The target is a bacterial DUF1844 domain-containing protein, possibly represented here by just one domain.

Target sequence: MPGGEPNPGEPPPPTFSSLILSLSTQALFTLGEIAESPDAEPQIDLLAGKQLIDLLGVLQEKTSGNLDAGESELMERILYDLRLRFVEIARRSTARPPEN

Starting binder: RTRREIARERRELLEREFDEAIRALRENGASPSAIRRIRFSFRLAAALFDLVFRPDASDGPVSPSDAEAYDAAVDFFNRKNYPAFRLIRRLRRS

Predicted starting complex, target first:
Amino acid sequence: MPGGEPNPGEPPPPTFSSLILSLSTQALFTLGEIAESPDAEPQIDLLAGKQLIDLLGVLQEKTSGNLDAGESELMERILYDLRLRFVEIARRSTARPPEN
Amino acid sequence: RTRREIARERRELLEREFDEAIRALRENGASPSAIRRIRFSFRLAAALFDLVFRPDASDGPVSPSDAEAYDAAVDFFNRKNYPAFRLIRRLRRS
């Protein structure tokens, strides 16, 4: 079963993994794959998305050699997939002929 | 078992759990705004799952580092959906 039952009462303390997943959430919002809230429309902001993905890259560099195996694997997967999504979304945003 | 097989199984289980949760909430009179928030939370969880366990990732047996990455993503997902899981657990006790 994915995810056990969460503990009632209080959330667990933040971890490095929770930090990079939170930044990844913000990056997903900028790529238009999901809206920022239930009542908003998804929007693409490639400049903000690039900045968030580059920030994750800086975190990977600054933590090099200081992550456990799970943290390292999570960081590598997230950066790989966000960069792929960024390239694909950027291609789509320029694939349609411009007016005039 | 391979990474792709586990990812697909877990992705399908995630979808089934949220479909069941939405149905239970509707049957118990949850407000439309509550249902929208939980559906949004599911979409976010699914998008994050796909980041960690993309179907086109390299295939192979699950390693300890894969399991740790998966566990971290599940834990983050549970934190984001904590109120929904409390409600669903209460409904299952009835």

All structures and effects are computed by modelling and comparing complexes, and none is measured.

Problem: The starting binder is the baseline. Its R3 lies near target R77, R43 grazes target I34, L44 rests against target T25 and I34, and D75 has no stable partner. What follows from R to D at position 3, R to H at 43, L to H at 44 and D to N at 75?

Solution: Predicted affinity decreases, and the baseline stays. The variant cannot be placed reliably. Polar histidine may suit the surface around target I34 poorly, though any of the substitutions could contribute.

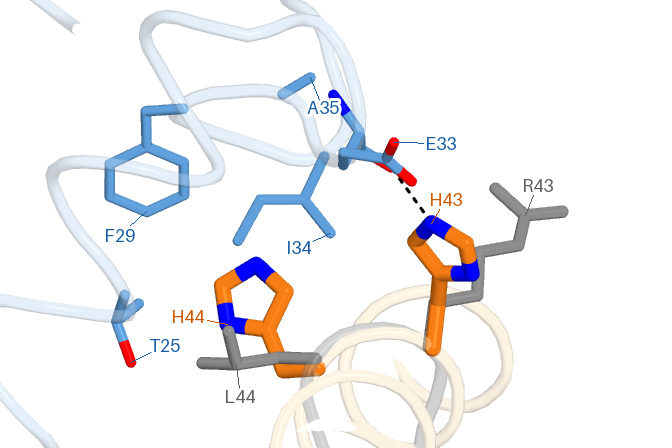
Substitutions L to H at 44 and R to H at 43 near target T25, F29 and I34, with old side chains gray, new ones orange and target residues blue. Throughout, dashed lines are the polar contacts of just the one model drawn; only those that persist from model to model count as bonds in the text.

Problem: Binder R86 only brushes target G9. How does R to Q at position 86 fare?

Solution: Predicted affinity is essentially unchanged, so the substitution is dropped. Glutamine finds no lasting contact, which suggests the arginine contributes little.

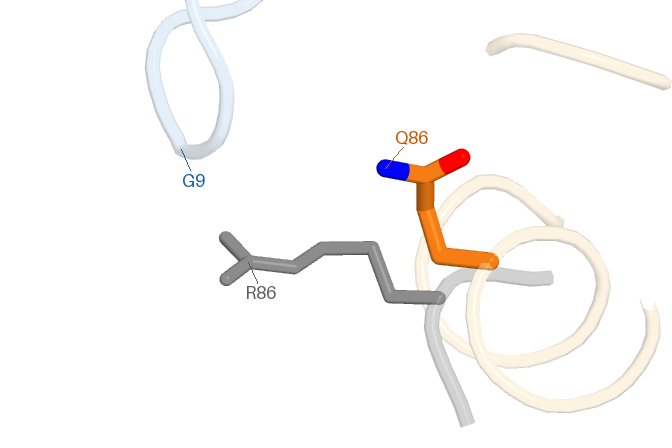
R to Q at position 86, beside target G9.

Problem: Binder E68 lies against target G70 and hydrogen-bonds to its backbone, close to the similarly charged target D68. Binder R79 leans on target P12. What about E to W at position 68 with R to N at 79?

Solution: The pair is predicted to impair binding and is discarded. No trustworthy placement emerges. A bulky indole may replace the glutamate's backbone interaction poorly, but its effect is not isolated.

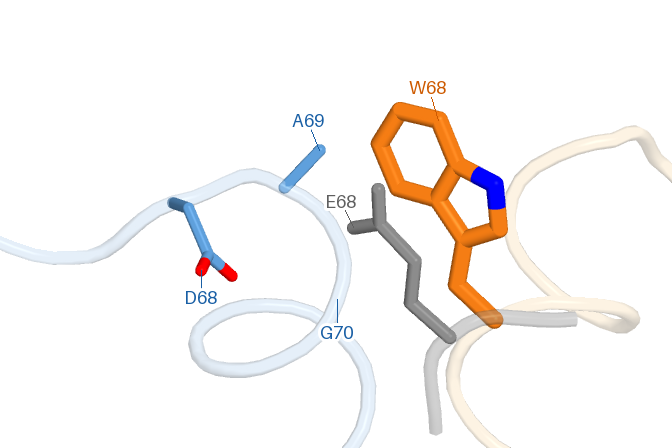
E to W at position 68, with target D68, A69 and G70.

Problem: Binder R3 sits near target R77, R54 forms a salt bridge with target D81 near R85, and R89 forms one with target E5. What comes of R to N at position 3, R to H at 54 and R to A at 89?

Solution: In predicted binding, the variant scores level with the baseline, which stays. Binder H54 still touches target D81, but the salt bridges go, along with the like-charge pairings. Losses and gains may cancel.

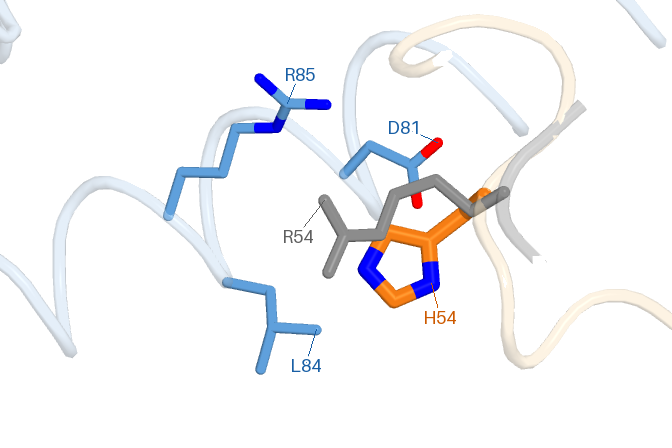
R to H at position 54, with target D81, L84 and R85.

Problem: Binder A73 grazes target L21, and R86 grazes target G9. How does the prediction respond to A to V at position 73 and R to K at 86?

Solution: Predicted affinity increases, and this becomes the baseline. Binder V73 lightly touches target L21 and L74, K86 has no regular partner, and binder A69 loosens from target E73 and L74. Valine may fill the space between the leucines better, but the contacts explain little.

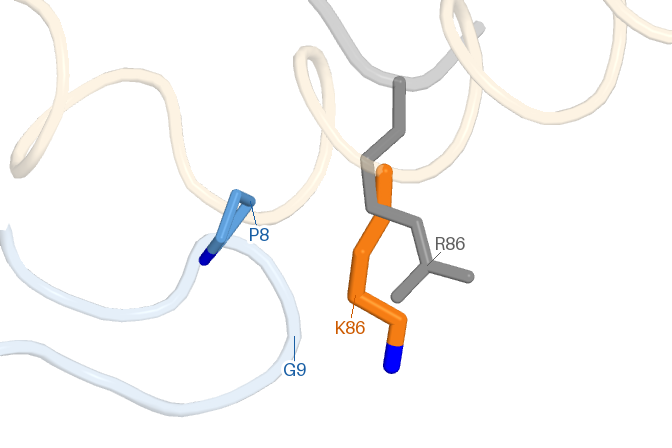
R to K at position 86, near target P8 and G9.

Problem: Binder F40, in the second helix, lies along the target loop from I34 to P38. What does F to W at position 40 do?

Solution: It is predicted to strengthen binding and joins the baseline. Tryptophan covers the loop, contacts target F29 and hydrogen-bonds to the backbone of target A35. The likely advantage is a broader ring with an NH donor, which phenylalanine lacks.

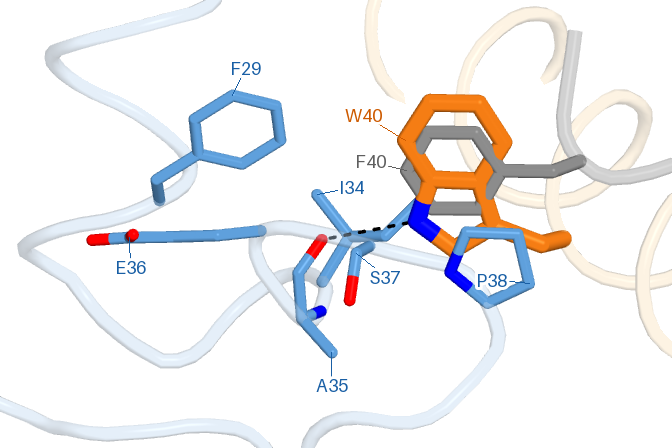
F to W at position 40, with target F29 and I34 through P38.

Problem: Binder V52 rests on target L74, and its backbone hydrogen-bonds to target R77. Binder A47 skims target L28, A69 skims target L74 and R77, and A72 skims target S17, L21 and L74. What happens with A to V at position 47, V to E at 52, A to S at 69 and A to D at 72?

Solution: The predicted effect is strongly negative, and none is kept. The model finds no dependable arrangement. Putting carboxylates against the target's leucines is a plausible cause, since burying charge is costly.

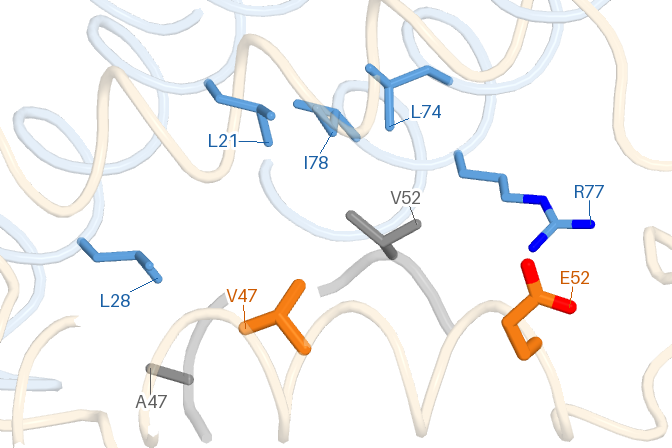
V to E at 52 and A to V at 47, overlaid on the earlier pose near target L28, L74 and R77.

Problem: Binder F76, in the third helix, covers target S18, L21 and S22. Does F to Y at position 76 matter?

Solution: Predicted binding holds about steady, and phenylalanine stays. Tyrosine hydrogen-bonds to target T25 but leaves S18, while binder E68 eases off target G70. The new bond may merely offset the lost packing.

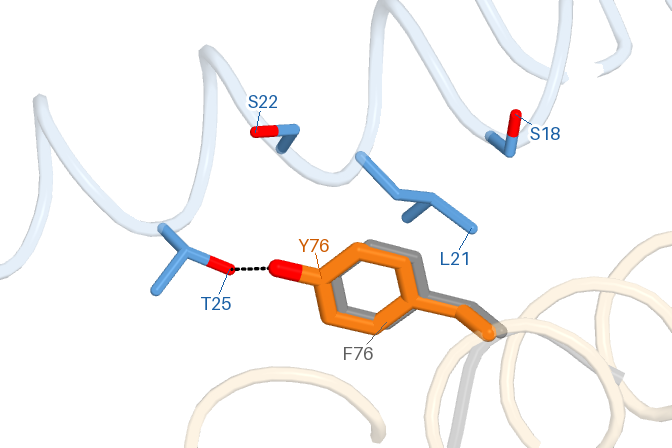
F to Y at position 76, with target S18, L21, S22 and T25.

Problem: Binder L44 contacts target T25 and I34, while binder A69 just reaches target L74 and R77. What results from L to M at position 44 and A to Y at 69?

Solution: Together they are predicted to weaken binding, so the baseline stands. Binder M44 trades target T25 for F29. Binder Y69 meets target E73, L74 and R77, with hydrogen bonds to the target backbone. However, binder W40 loses target I34 and binder E68 loses its packing against target G70, so the large ring may disturb the wider fit.

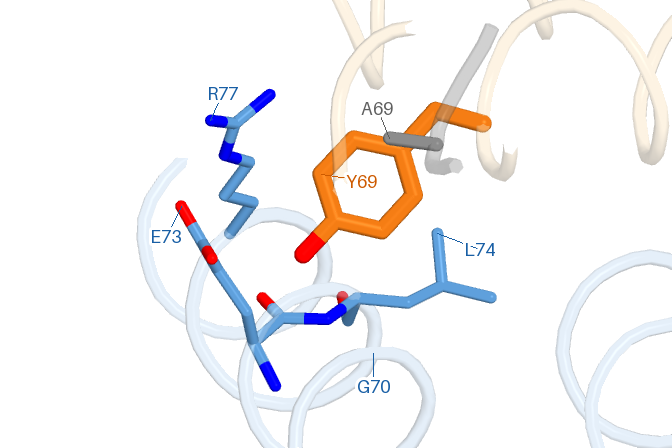
A to Y at position 69, with target G70, E73, L74 and R77.

Problem: Binder S65 touches target E73, binder A69 skims target L74 and R77, and Y82 now has no consistent partner. Where do S to V at position 65, A to V at 69 and Y to R at 82 lead?

Solution: The variant scores above the baseline in predicted binding and replaces it. Binder V65 meets target A69 and E73, V69 nestles against target E73, L74 and R77, and R82 hydrogen-bonds to the backbone of target G9. Binder L51 loses target I78. Compact valines seem to suit this helix surface, though the credit cannot be divided.

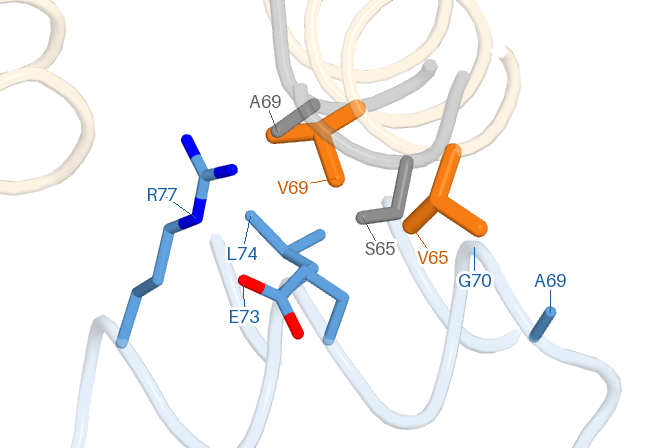
A to V at 69 and S to V at 65, facing target A69, E73, L74 and R77.

Problem: Binder D66 forms a salt bridge with target R77, near target E73. What is the effect of D to E at position 66?

Solution: Predicted affinity decreases sharply, and aspartate stays. The salt bridge survives, but the binder shifts. Its L51 and V52 gain target I78, while W40 loses target I34, L51 loses target R85 and V65 moves from target A69 to G70. The longer side chain probably keeps its bridge at the expense of the overall fit.

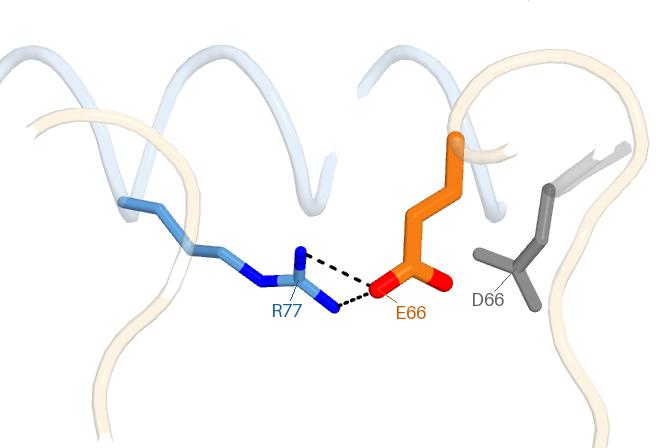
D to E at position 66 beside target R77, with the old binder overlaid on the new pose.

Problem: The ring of binder F76 spans target S18, L21 and S22. How does F to V at position 76 compare?

Solution: It is predicted to impair binding and is set aside. Valine reaches only target L21, and contact with target I34 passes from binder W40 to A47. Since tyrosine is tolerated, this site appears to need the reach of an aromatic ring.

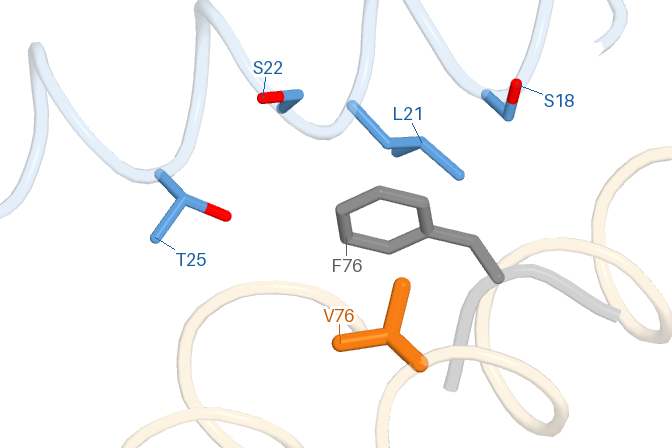
F to V at position 76, with target S18, L21, S22 and T25.

Problem: Binder L44 touches target T25 and I34, F76 covers target S18, L21 and S22, R79 meets target P12, and loop residue P55 has no fixed partner. What about L to V at position 44, P to R at 55, F to Y at 76 and R to N at 79?

Solution: The predicted effect is positive, and all enter the baseline. Binder V44 contacts target F29 and I34, R55 reaches target Y80, and Y76 and N79 keep their predecessors' partners. Binder A47 takes over target I34 from W40, L48 moves from target L28 to L21, and R54 loses its salt bridge. Y76 alone is neutral in an earlier round, so the new packing at 44 or 55 may matter more.

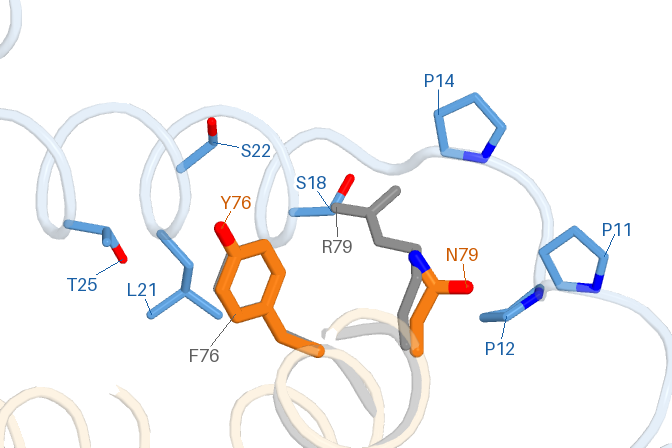
F to Y at 76 and R to N at 79, near target P12, S18, L21 and S22.

Problem: Binder R55 leans on target Y80, E68 hydrogen-bonds to the backbone of target G70, and Y70 brushes target P2. What follows from R to L at position 55, E to I at 68 and Y to K at 70?

Solution: These are predicted to weaken binding greatly and are rejected. Binder L55 and K70 have no lasting partners, and I68 touches target G70 without the hydrogen bond. Losing that bond may matter, as the round with tryptophan at 68 also suggests.

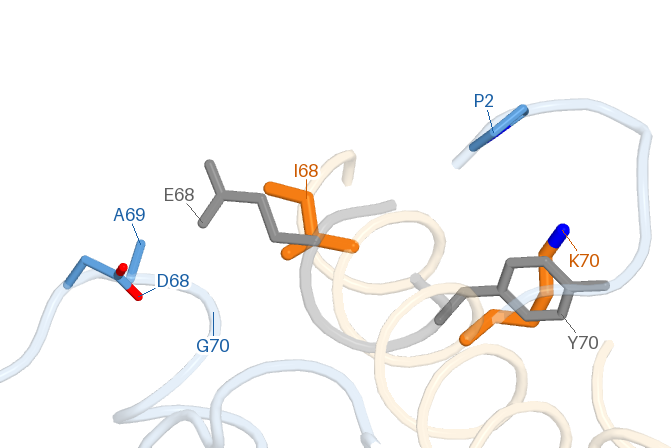
E to I at 68 and Y to K at 70, with target P2, D68 and G70.

Problem: Binder W40 covers target F29 and the loop from A35 to P38, A72 grazes target S17, L21 and L74, and V73 contacts target L21. What comes of W to V at position 40, A to D at 72 and V to I at 73?

Solution: Predicted affinity decreases steeply, leaving the baseline in place. Binder V40 retains only target E36, D72 hydrogen-bonds to target S17, and I73 stays on target L21. Uncovering the loop is probably costly, as may be the charge near the leucines.

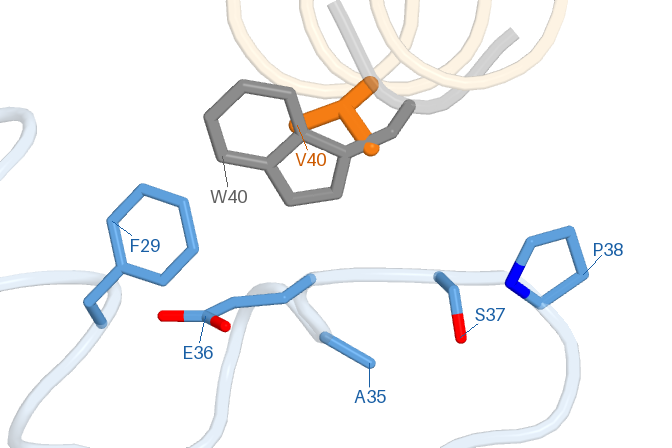
W to V at position 40, with target F29 and A35 through P38.

Problem: Binder V44 sits against target F29 and I34, D50 brushes target R85, and V73 rests on target L21. How do V to A at position 44, D to T at 50 and V to Q at 73 fare?

Solution: The variant scores far below the baseline in predicted binding and is dropped. Binder A44 and Q73 hardly reach target I34 and L21, respectively, and T50 skims target D81 and R85. Thinner hydrophobic packing is the likely cost, despite binder K86 gaining target P8.

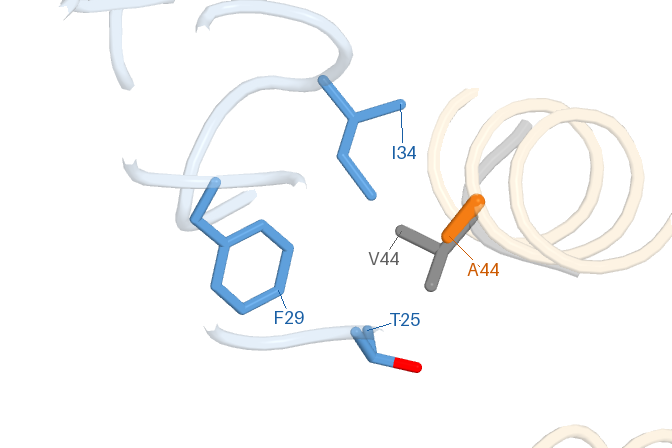
V to A at position 44, with target T25, F29 and I34.

Problem: Binder N79 touches target P12, while I88 makes no regular target contact. What do N to A at position 79 and I to P at 88 do?

Solution: The predicted effect is negative, and neither is kept. Neither new residue engages the target. Alanine appears too short to reach target P12, and proline may disrupt the binder's third helix.

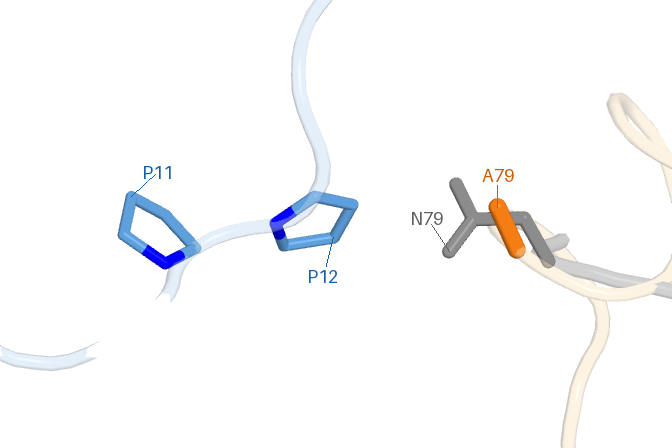
N to A at position 79, near target P11 and P12.

Problem: Binder E17 hydrogen-bonds to the backbone of target M1, and L48 contacts target L21. Binder R82 engages target G9 and P11, and R89 touches target P8. What happens with E to R at position 17, L to F at 48, R to H at 82 and R to K at 89?

Solution: The set is predicted to impair binding severely, so the baseline remains. Binder F48 spreads over target L21, S24, T25 and L28, but the other new residues lose hold of the target's N-terminal stretch. The pose shifts, and binder V52, V73 and N79 lose packing. Crowding by the ring and the lost anchors may both contribute.

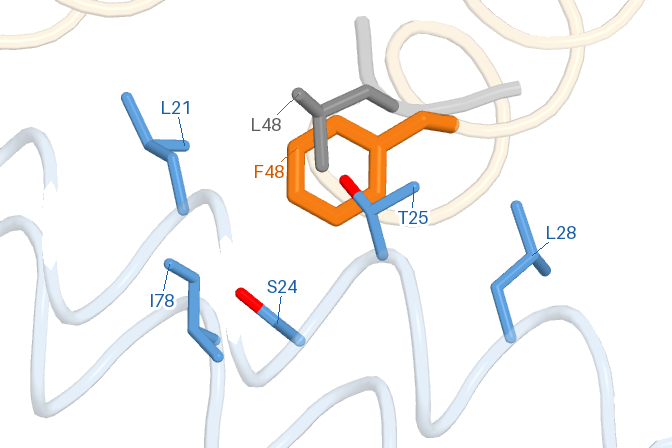
L to F at position 48, with target L21, S24, T25 and L28.

Problem: Binder A47 contacts target I34, F53 brushes target R77, A72 skims target S17, L21 and L74, and N79 meets target P12. What results from A to L at position 47, F to H at 53, A to N at 72 and N to M at 79?

Solution: Predicted affinity decreases markedly, and none is carried forward. Binder L47 reaches target E33 and I34, N72 hydrogen-bonds to target S17, M79 keeps target P12, and H53 has no stable partner. Meanwhile binder V44 and L48 lose their hydrophobic contacts, perhaps displaced by the larger residues at 47 and 72.

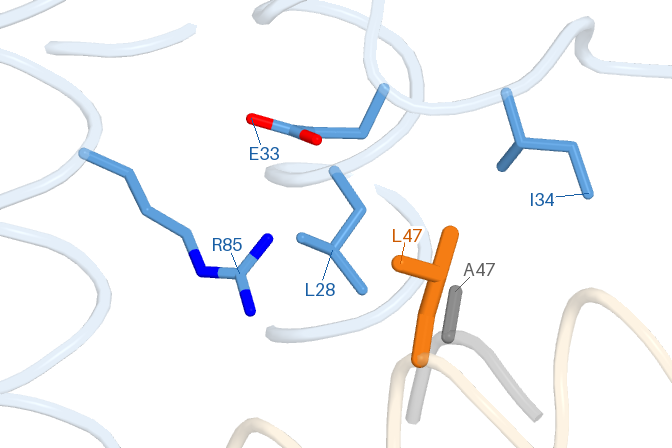
A to L at position 47, with target L28, E33, I34 and R85.

The best design is the baseline established in round 13, which also carries the substitutions from rounds 5, 6 and 10. Its interface is modelled confidently, and its predicted binding is far better than that of the start.

Final binder: RTRREIARERRELLEREFDEAIRALRENGASPSAIRRIRWSFRVAAALFDLVFRRDASDGPVSPVDAEVYDAVVDYFNNKNRPAFKLIRRLRRS

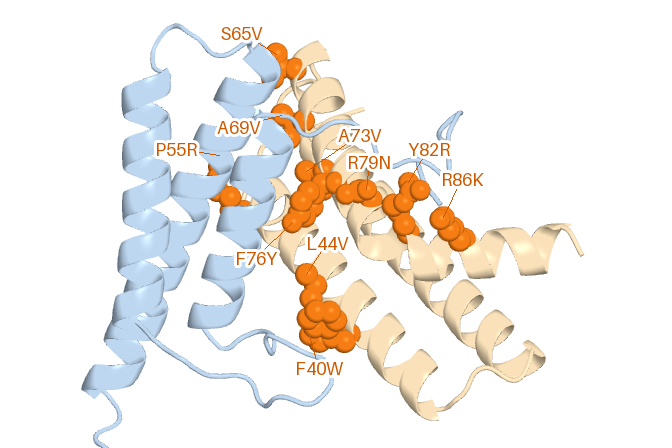
The final complex, with the target pale blue, the binder pale orange and side chains that differ from the start as orange spheres.

The predictions favor aromatic residues at two binder positions: tryptophan at 40, covering target F29 and the nearby loop, and phenylalanine or tyrosine at 76, over target S18, L21 and S22. They also favor aspartate at 66 to pair with target R77. These preferences rest on single substitutions.

Less certainly, the predictions favor modest hydrophobic side chains along the target's nonpolar surface: valine at binder positions 44, 52, 65, 69 and 73, leucine at 48 and 51, and alanine at 47 and 72. At the edges, they favor binder E68 and R82 for hydrogen bonds to the target backbone, R55 against target Y80, and a residue at 79 long enough to reach target P12. They disfavor shrinking the aromatic residues, lengthening D66, and placing charge or extra bulk against the target's leucines, even when doing so adds a local contact.